Target: an anti-sigma factor antagonist from Flammeovirgaceae, possibly a single domain of it.

Target sequence: MSKVEVIQCDEGEFHVIKINGEVDAASSLEIDEVLEQVSKLFRNILVDCTGLTYISSAGIGVFTSRIDEWEEKGTSLVFFGMASNVETVFRILGLDQLLSIVTTIDEAKDLINGLQENS

Starting nanobody, numbered sequentially along the chain: EVQLLESGGGLVQPGGSLRLSCAASGRKLGRYILAWFRQAPGKERELVSEIYLNGKTNYADSVKGRFTISRDNSKNTLYLQMNSLKPEDTAVYYCNARTILGGEWVDYWGQGTLVTVSS

Predicted starting complex, target first:
Amino acid sequence: MSKVEVIQCDEGEFHVIKINGEVDAASSLEIDEVLEQVSKLFRNILVDCTGLTYISSAGIGVFTSRIDEWEEKGTSLVFFGMASNVETVFRILGLDQLLSIVTTIDEAKDLINGLQENS
Amino acid sequence: EVQLLESGGGLVQPGGSLRLSCAASGRKLGRYILAWFRQAPGKERELVSEIYLNGKTNYADSVKGRFTISRDNSKNTLYLQMNSLKPEDTAVYYCNARTILGGEWVDYWGQGTLVTVSS
Repeated sequence: MSKVEVIQCDEGEFHVIKINGEVDAASSLEIDEVLEQVSKLFRNILVDCTGLTYISSAGIGVFTSRIDEWEEKGTSLVFFGMASNVETVFRILGLDQLLSIVTTIDEAKDLINGLQENS
Repeated sequence: EVQLLESGGGLVQPGGSLRLSCAASGRKLGRYILAWFRQAPGKERELVSEIYLNGKTNYADSVKGRFTISRDNSKNTLYLQMNSLKPEDTAVYYCNARTILGGEWVDYWGQGTLVTVSS
């Protein structure tokens, strides 16, 4: 049984992927399938990590293996809402220097699309 | 941490063209909002142009139609093509990269390159 649930929705020009639960090498396969399809269809992708409770270094691989592809295609991908334990894993691995990780969805939108005039 | 180095400044006659480059090291530019600023003697630094992660651009009114911002992620370089130069374009031009780190907007600046438009 998968330890992860992946929910997708559109929000304007953004496609949001919400990840709930725990991501390890096995459960990341569901995320990998979603990323394969989403990368073909969308250029502005937000990853909602507010329900993400755990991620292993092996589980992170489905994102890192695609960085070069996204850069060539002009695909923007921003993570938001990480709990401190999850963010720490990314920071220890140095991935905060390779991936766009912010706190809120509004920050993610502002980074991709420019400052929205709201507060 | 990203390090930015501008080049391409110089002396040019009114009506001439110049292309500025900003080479980045330390980090890939794809996760940054990029911009050119300029500062003329005795004036405040002002935004010239910016380009967002999704490729959307913005220009100061004084340069619209004459200047073109672009980025080349494969060369990790930001460009400013300046056409139809006027004496009032004389300034030090700065490369700027900004992103969100740890919930805060952070800016990185180059050292600047001087553009002089004079007959």

All structures and binding outcomes here came from computational prediction, not measurement.

## Variant 1: R31L, I100Y, G103N

Together, R31L, I100Y and G103N were predicted to be an improvement on the start. In CDR1, R31 had only grazed target residues D96 to S100 and L111, whereas leucine settled against Q97, L99 and S100. In CDR3, I100 had rested on the target's V102 and E107; tyrosine lay against E107, D110 and L111 and hydrogen-bonded to D110. N103 met the target's T103, which glycine had scarcely reached. Credit could not be divided among the three, and all were carried forward in the incumbent, the best design so far.

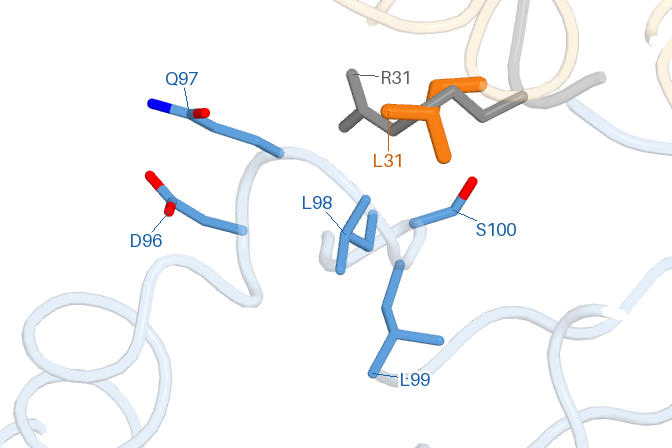
R31L beside target residues D96 to S100, with the old side chain gray, the new one orange and the target's residues blue. Only one of the repeated predictions is pictured each time, with dashes for its possible hydrogen bonds; the text counts only contacts that most of the models share.

## Variant 2: I33F, E50K, Y100T

Per the model, binding after I33F, E50K and Y100T fell far below the incumbent's. No reliable pose emerged. I33 in CDR1 and Y100 had both leaned on the target's L111, while E50 in CDR2 had no steady partner. Disturbed packing around L111 was a possible cause.

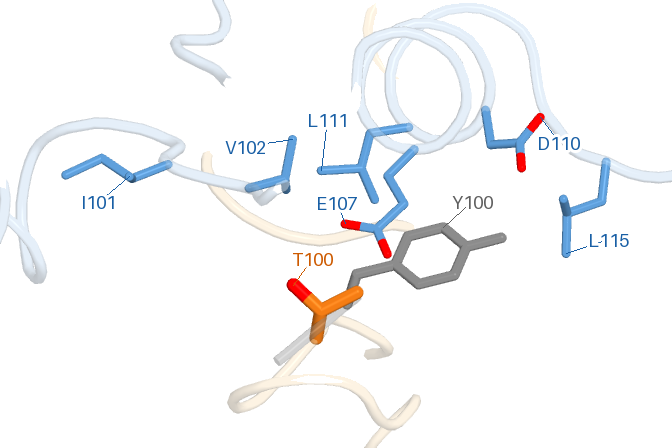
Y100T, laid onto the incumbent's pose, near target E107, D110 and L111.

## Variant 3: L53R

Following L53R, predicted binding was sharply reduced. L53 in CDR2 had nestled against the target's L111 and I112, with backbone hydrogen bonds to S76 and L111. The variant could not be placed with confidence, suggesting that a long, charged side chain suited this nonpolar spot poorly.

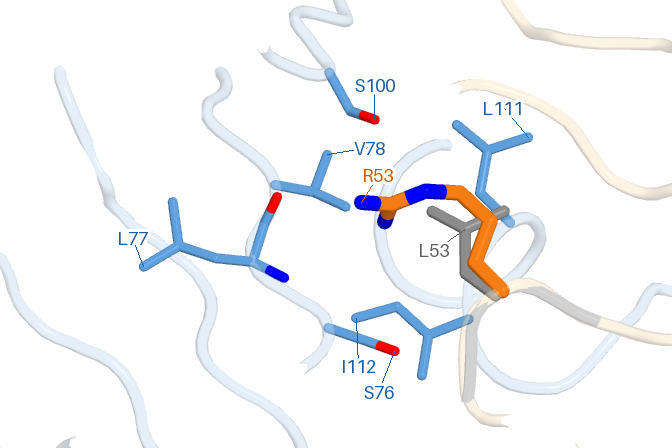
L53R, laid onto the incumbent's pose, near target S76, L111 and I112.

## Variant 4: N54W

With N54W, the binder was expected to bind far less tightly. N54 in CDR2 had hydrogen-bonded to the target's S76 and I112 through its backbone, and to I112 and N113 through its side chain. Tryptophan gave no dependable pose, perhaps because its bulk disrupted this network.

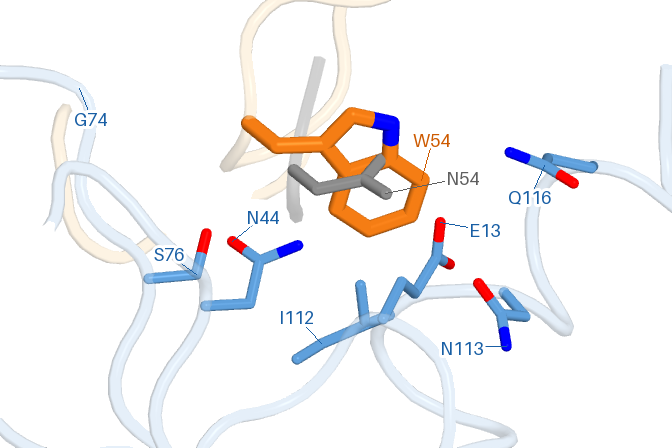
N54W near target N44, S76, I112 and N113.

## Variant 5: N54T

With N54T present, the binder's modelled hold loosened. Threonine, small and polar, kept the side-chain hydrogen bonds to the target's I112 and N113, but the backbone bonds to S76 and I112 disappeared. That loss probably outweighed a new contact between the binder's Y52 and the target's I112.

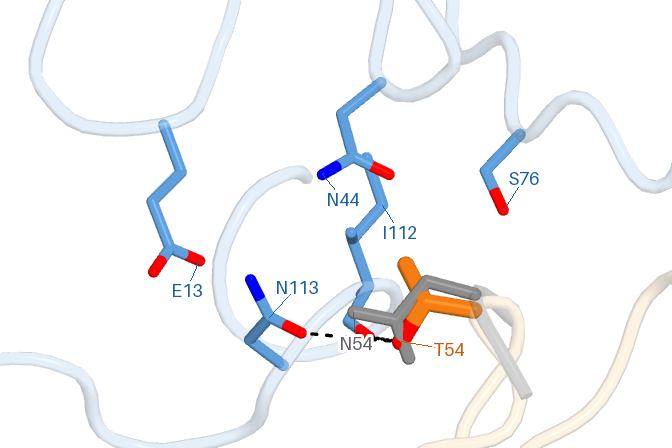
N54T near target S76, I112 and N113.

## Variant 6: Y52K, N54V, R98S

Y52K, N54V and R98S were predicted to be a large setback, and the binder found no settled position. In CDR2, the replacements removed the Y52 ring from the target's N113 and G114 and altered the hydrogen-bonding N54. R98 in CDR3 had only brushed the target's L111. None could be blamed individually.

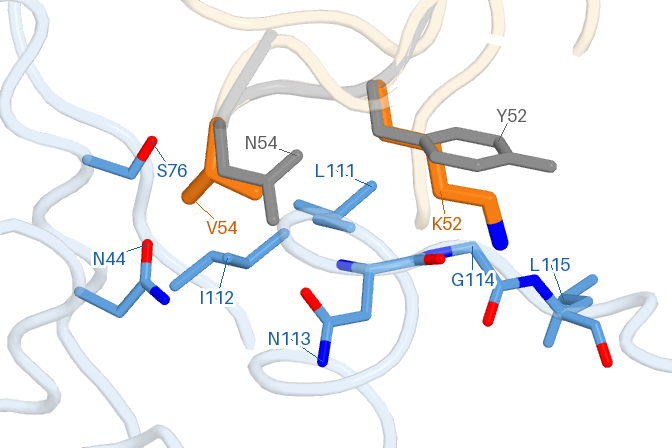
N54V and Y52K, laid onto the incumbent's pose, near target S76 and I112 to G114.

## Variant 7: K56S, Y100F, N103K

After K56S, Y100F and N103K, computed binding moved steeply downward, leaving no trustworthy pose. K56 in CDR2 had hardly met the target's N113, while N103 had rested on T103. Phenylalanine lacked the hydroxyl with which Y100 could bond to the target's D110, a plausible cost that this combination did not isolate.

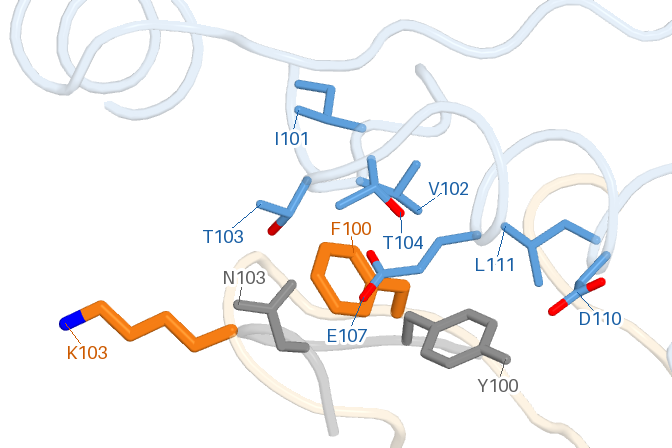
Y100F and N103K, laid onto the incumbent's pose, near target T103, E107 and D110.

## Variant 8: Y100L

Following Y100L, predicted binding was greatly reduced. Leucine offered neither the broad ring that had covered the target's E107, D110 and L111 nor a side-chain hydrogen bond to D110, and no credible pose remained. The start had bound in the model with isoleucine here, so shape or the other replacements probably mattered too.

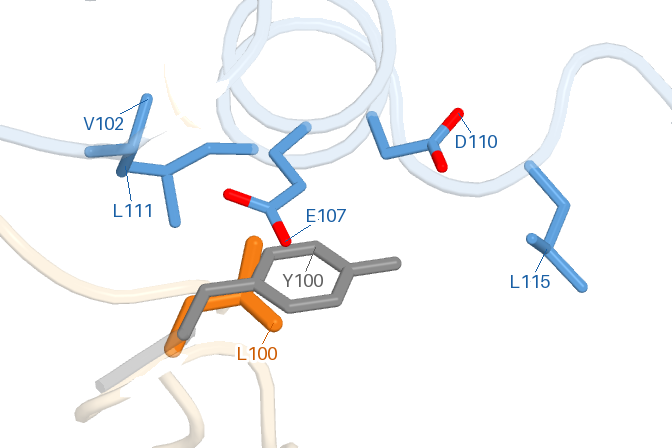
Y100L near target V102, E107, D110 and L111.

## Variant 9: L31Y, L53T, Y100F

With L31Y, L53T and Y100F, the binder was expected to bind much less tightly. All three loops changed: a larger residue faced the target's Q97, L99 and S100, a more polar one faced L111 and I112, and the hydroxyl near D110 was gone. Without a reliable pose, their effects could not be separated.

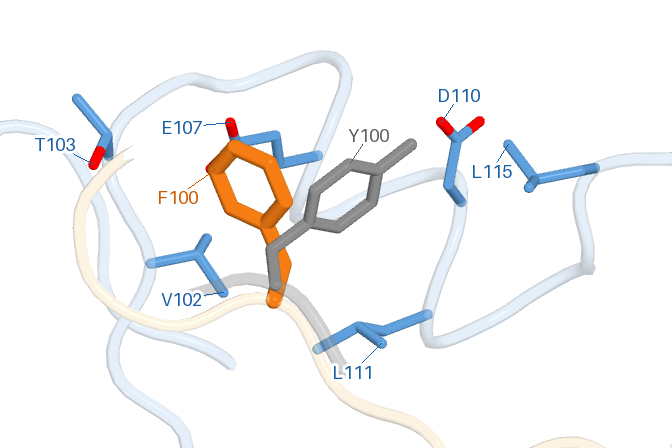
Y100F, laid onto the incumbent's pose, near target E107, D110 and L111.

## Variant 10: Y52M

Given Y52M, the binder's predicted hold loosened drastically. Y52 had lain against the target's N113 and G114, and methionine yielded no convincing pose. A flat ring may have covered this loop better than a flexible chain could.

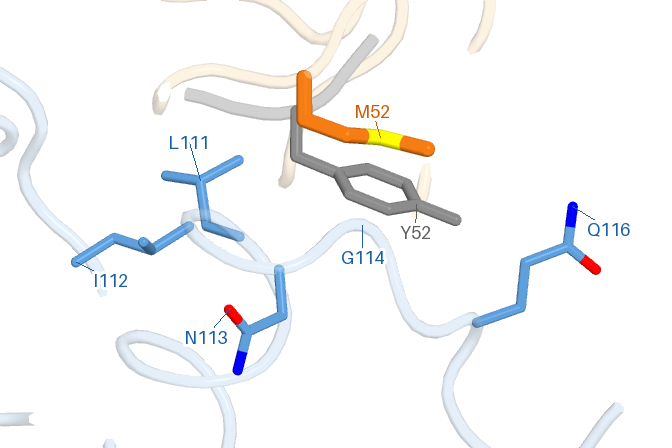
Y52M near target I112, N113 and G114.

## Variant 11: N54I

N54I was likely a wash, by prediction. Isoleucine gave up asparagine's side-chain hydrogen bonds but kept the backbone bonds to the target's S76 and I112, and touched R43, N44, I112 and N113. The binder's L53 also gained a backbone bond to I112, and its K56 engaged N113. These gains apparently offset the losses, and the incumbent kept N54.

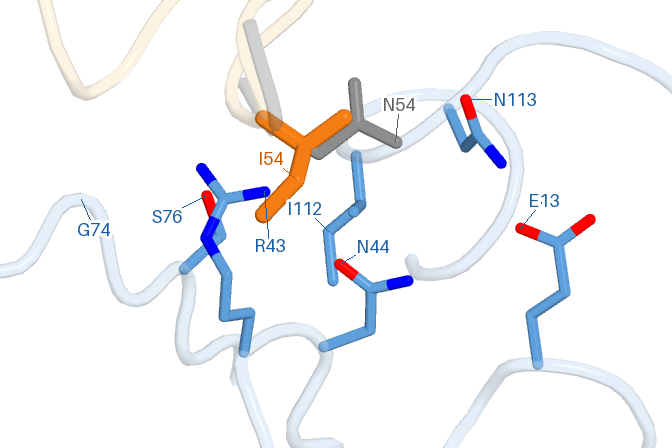
N54I near target R43, N44, S76, I112 and N113.

## Variant 12: N54L

Per the model, binding after N54L dropped far below the incumbent's, with no assured pose. Like isoleucine, leucine could not reproduce asparagine's side-chain bonds to the target's I112 and N113. The gulf between the two isomers suggested that exact shape mattered, possibly through its effect on the CDR2 backbone.

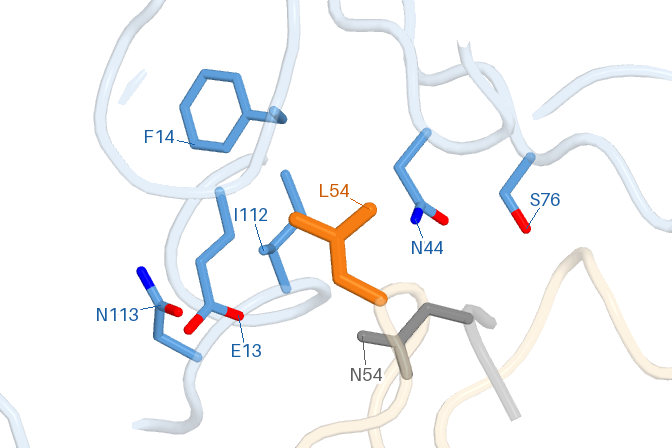
N54L near target N44, S76, I112 and N113.

## Variant 13: Y100R

Following Y100R, computed binding was reduced. Arginine formed a salt bridge with the target's E107 and touched V102, but gave up tyrosine's contacts with D110 and L111. The binder's N103 also left T103, while its W105 gained packing against L111. Charge pairing apparently did not repay the lost ring and hydrogen bond.

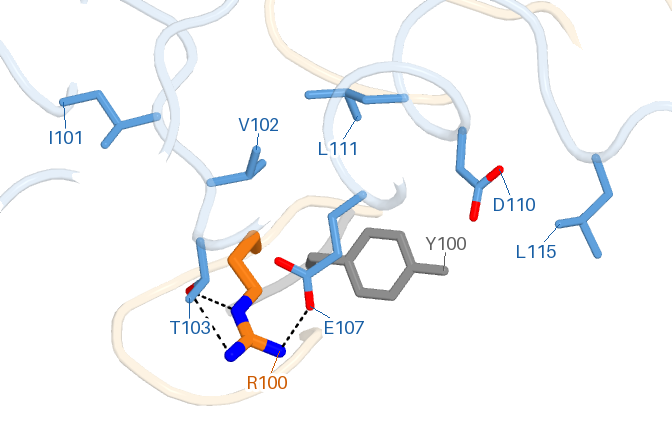
Y100R near target V102, E107, D110 and L111.

## Variant 14: L101I

With L101I, the binder was expected to bind more tightly. Neither residue at this CDR3 position touched the target steadily, and elsewhere the binder's N54 merely traded its hydrogen bond to N113 for packing. The contacts did not explain the gain, though a change in loop conformation was conceivable. This variant became the incumbent.

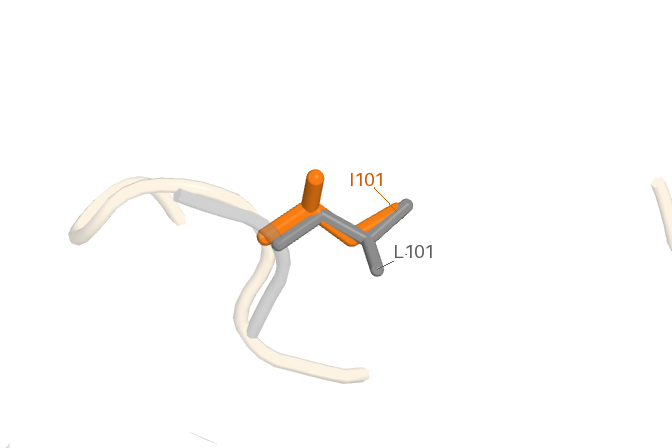
L101I, with no target residue close enough to be drawn.

## Variant 15: L31R

With L31R restoring the starting residue, the modelled hold loosened greatly. Leucine had sat against the target's Q97, L99 and S100; arginine touched L98 and L99 and hydrogen-bonded to the backbone of Q97 and L99. The pose shifted, and CDR2 lost hydrogen bonds to the target's L111 and I112. This reversal suggested that compact leucine helped keep the whole binder seated.

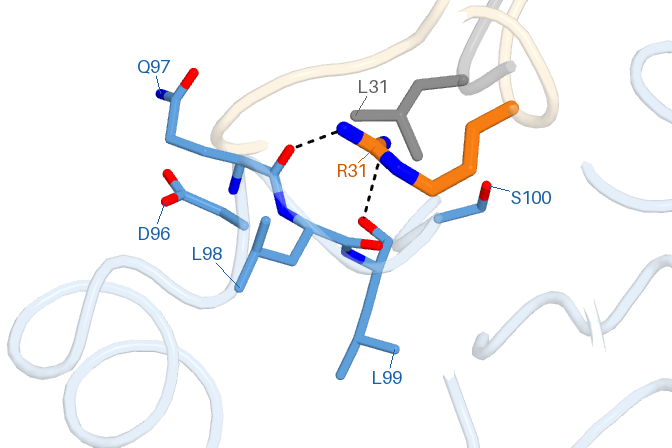
L31R beside target residues D96 to S100.

## Variant 16: T99V

T99V was predicted to be a severe setback, and no reliable pose was found. T99 in CDR3 had only skimmed the target's L111, so contacts explained little. Valine is similar in shape but lacks the hydroxyl, which may have supported the loop.

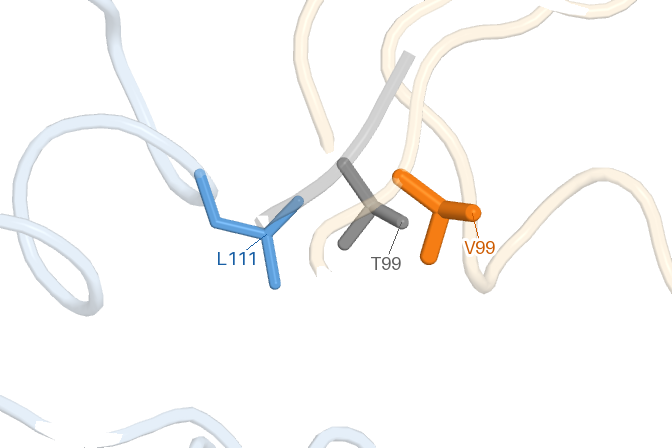
T99V near target L111.

## Variant 17: L53V

After L53V, computed binding moved downward from the incumbent's. Valine kept leucine's packing against the target's L111 and the backbone bonds to L111 and I112, but lost the bond to S76. The binder's Y100 also came away from L111. The shorter side chain probably seated the loop less well.

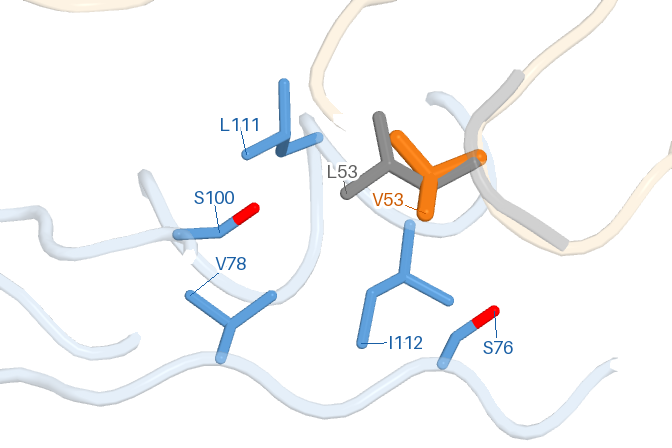
L53V near target S76, L111 and I112.

## Variant 18: Y52W

Following Y52W, predicted binding was essentially unaltered. Tryptophan preserved tyrosine's contacts with the target's N113 and G114, reached I112 and hydrogen-bonded to the backbone of D110. Meanwhile, the binder's N54 lost its side-chain bond to I112. Either aromatic ring seemed to serve, and the incumbent kept Y52.

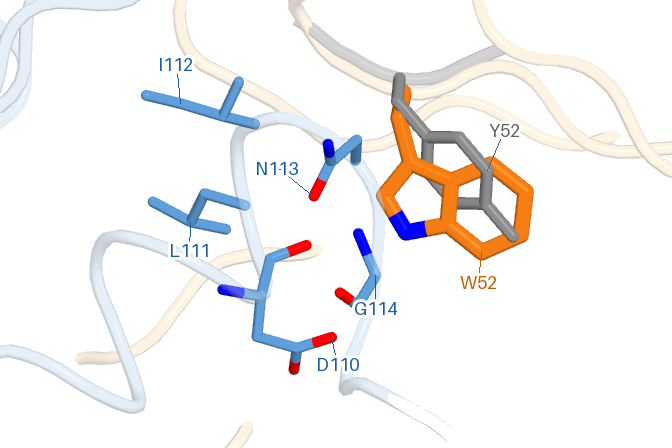
Y52W near target residues D110 to G114.

## Variant 19: W105Y

With W105Y, the binder was expected to bind more tightly. W105 in CDR3 had pressed on the target's L111, whereas tyrosine only grazed D110. The binder's I33 gained contact with D110 and its Y52 with I112, although K28 left L98 and N54 lost its side-chain bond to I112. The smaller ring may have let other residues settle closer, and the replacement was kept.

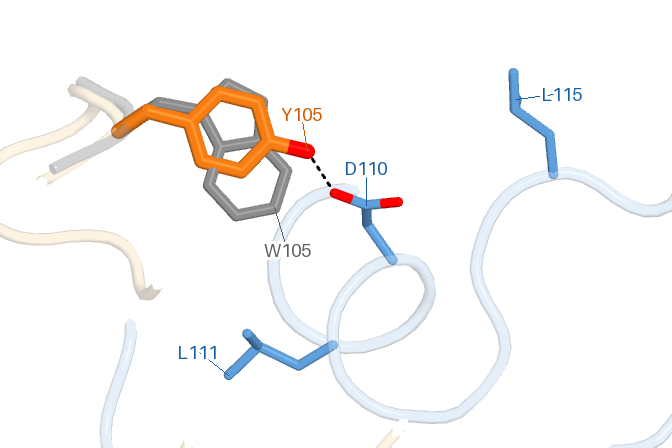
W105Y near target D110, L111 and L115.

## The final design

Variant 19 was the best overall, carrying R31L, I100Y, L101I, G103N and W105Y. It was predicted to bind far better than the start, with a confidently modelled interface.

Final sequence: EVQLLESGGGLVQPGGSLRLSCAASGRKLGLYILAWFRQAPGKERELVSEIYLNGKTNYADSVKGRFTISRDNSKNTLYLQMNSLKPEDTAVYYCNARTYIGNEYVDYWGQGTLVTVSS

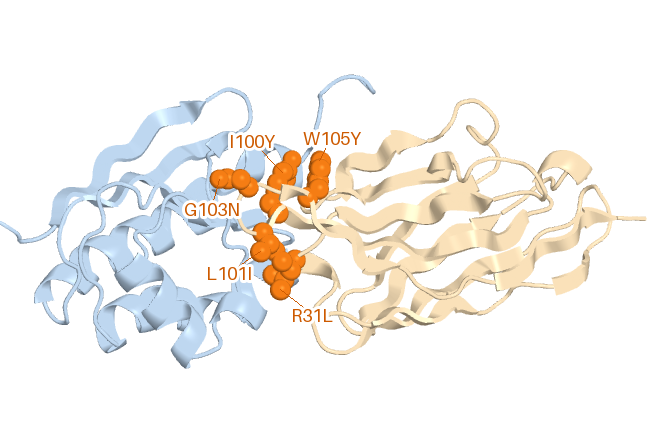
The final complex, with the target pale blue, the binder pale orange and side chains that differ from the start as orange spheres.

## What the predictions favored

The interface centered on the target's E107 and D110 to G114. In CDR2, the predictions favored backbone hydrogen bonds from binder positions 53 and 54 to the target's S76, L111 and I112. Leucine suited 53, asparagine or isoleucine suited 54, and 52 needed an aromatic ring against N113 and G114.

In CDR3, they favored tyrosine at 100, covering the target's E107, D110 and L111 and bonding to D110. Threonine at 99, isoleucine at 101 and tyrosine at 105 were preferred despite little direct contact. In CDR1, they favored leucine at 31 against the target's Q97 to L99. Nearby, the binder's R27 met Q97, K28 formed a salt bridge with E71, and I33 rested on D110 and L111, though none of these three was varied alone.

The replacements to avoid, by prediction, were arginine at 31, 53 or 100, methionine at 52, valine at 53 or 99, leucine at 54 or 100, and tryptophan or threonine at 54. A new salt bridge or hydrogen bond did not pay when it came at the cost of existing packing or the CDR2 backbone bonds.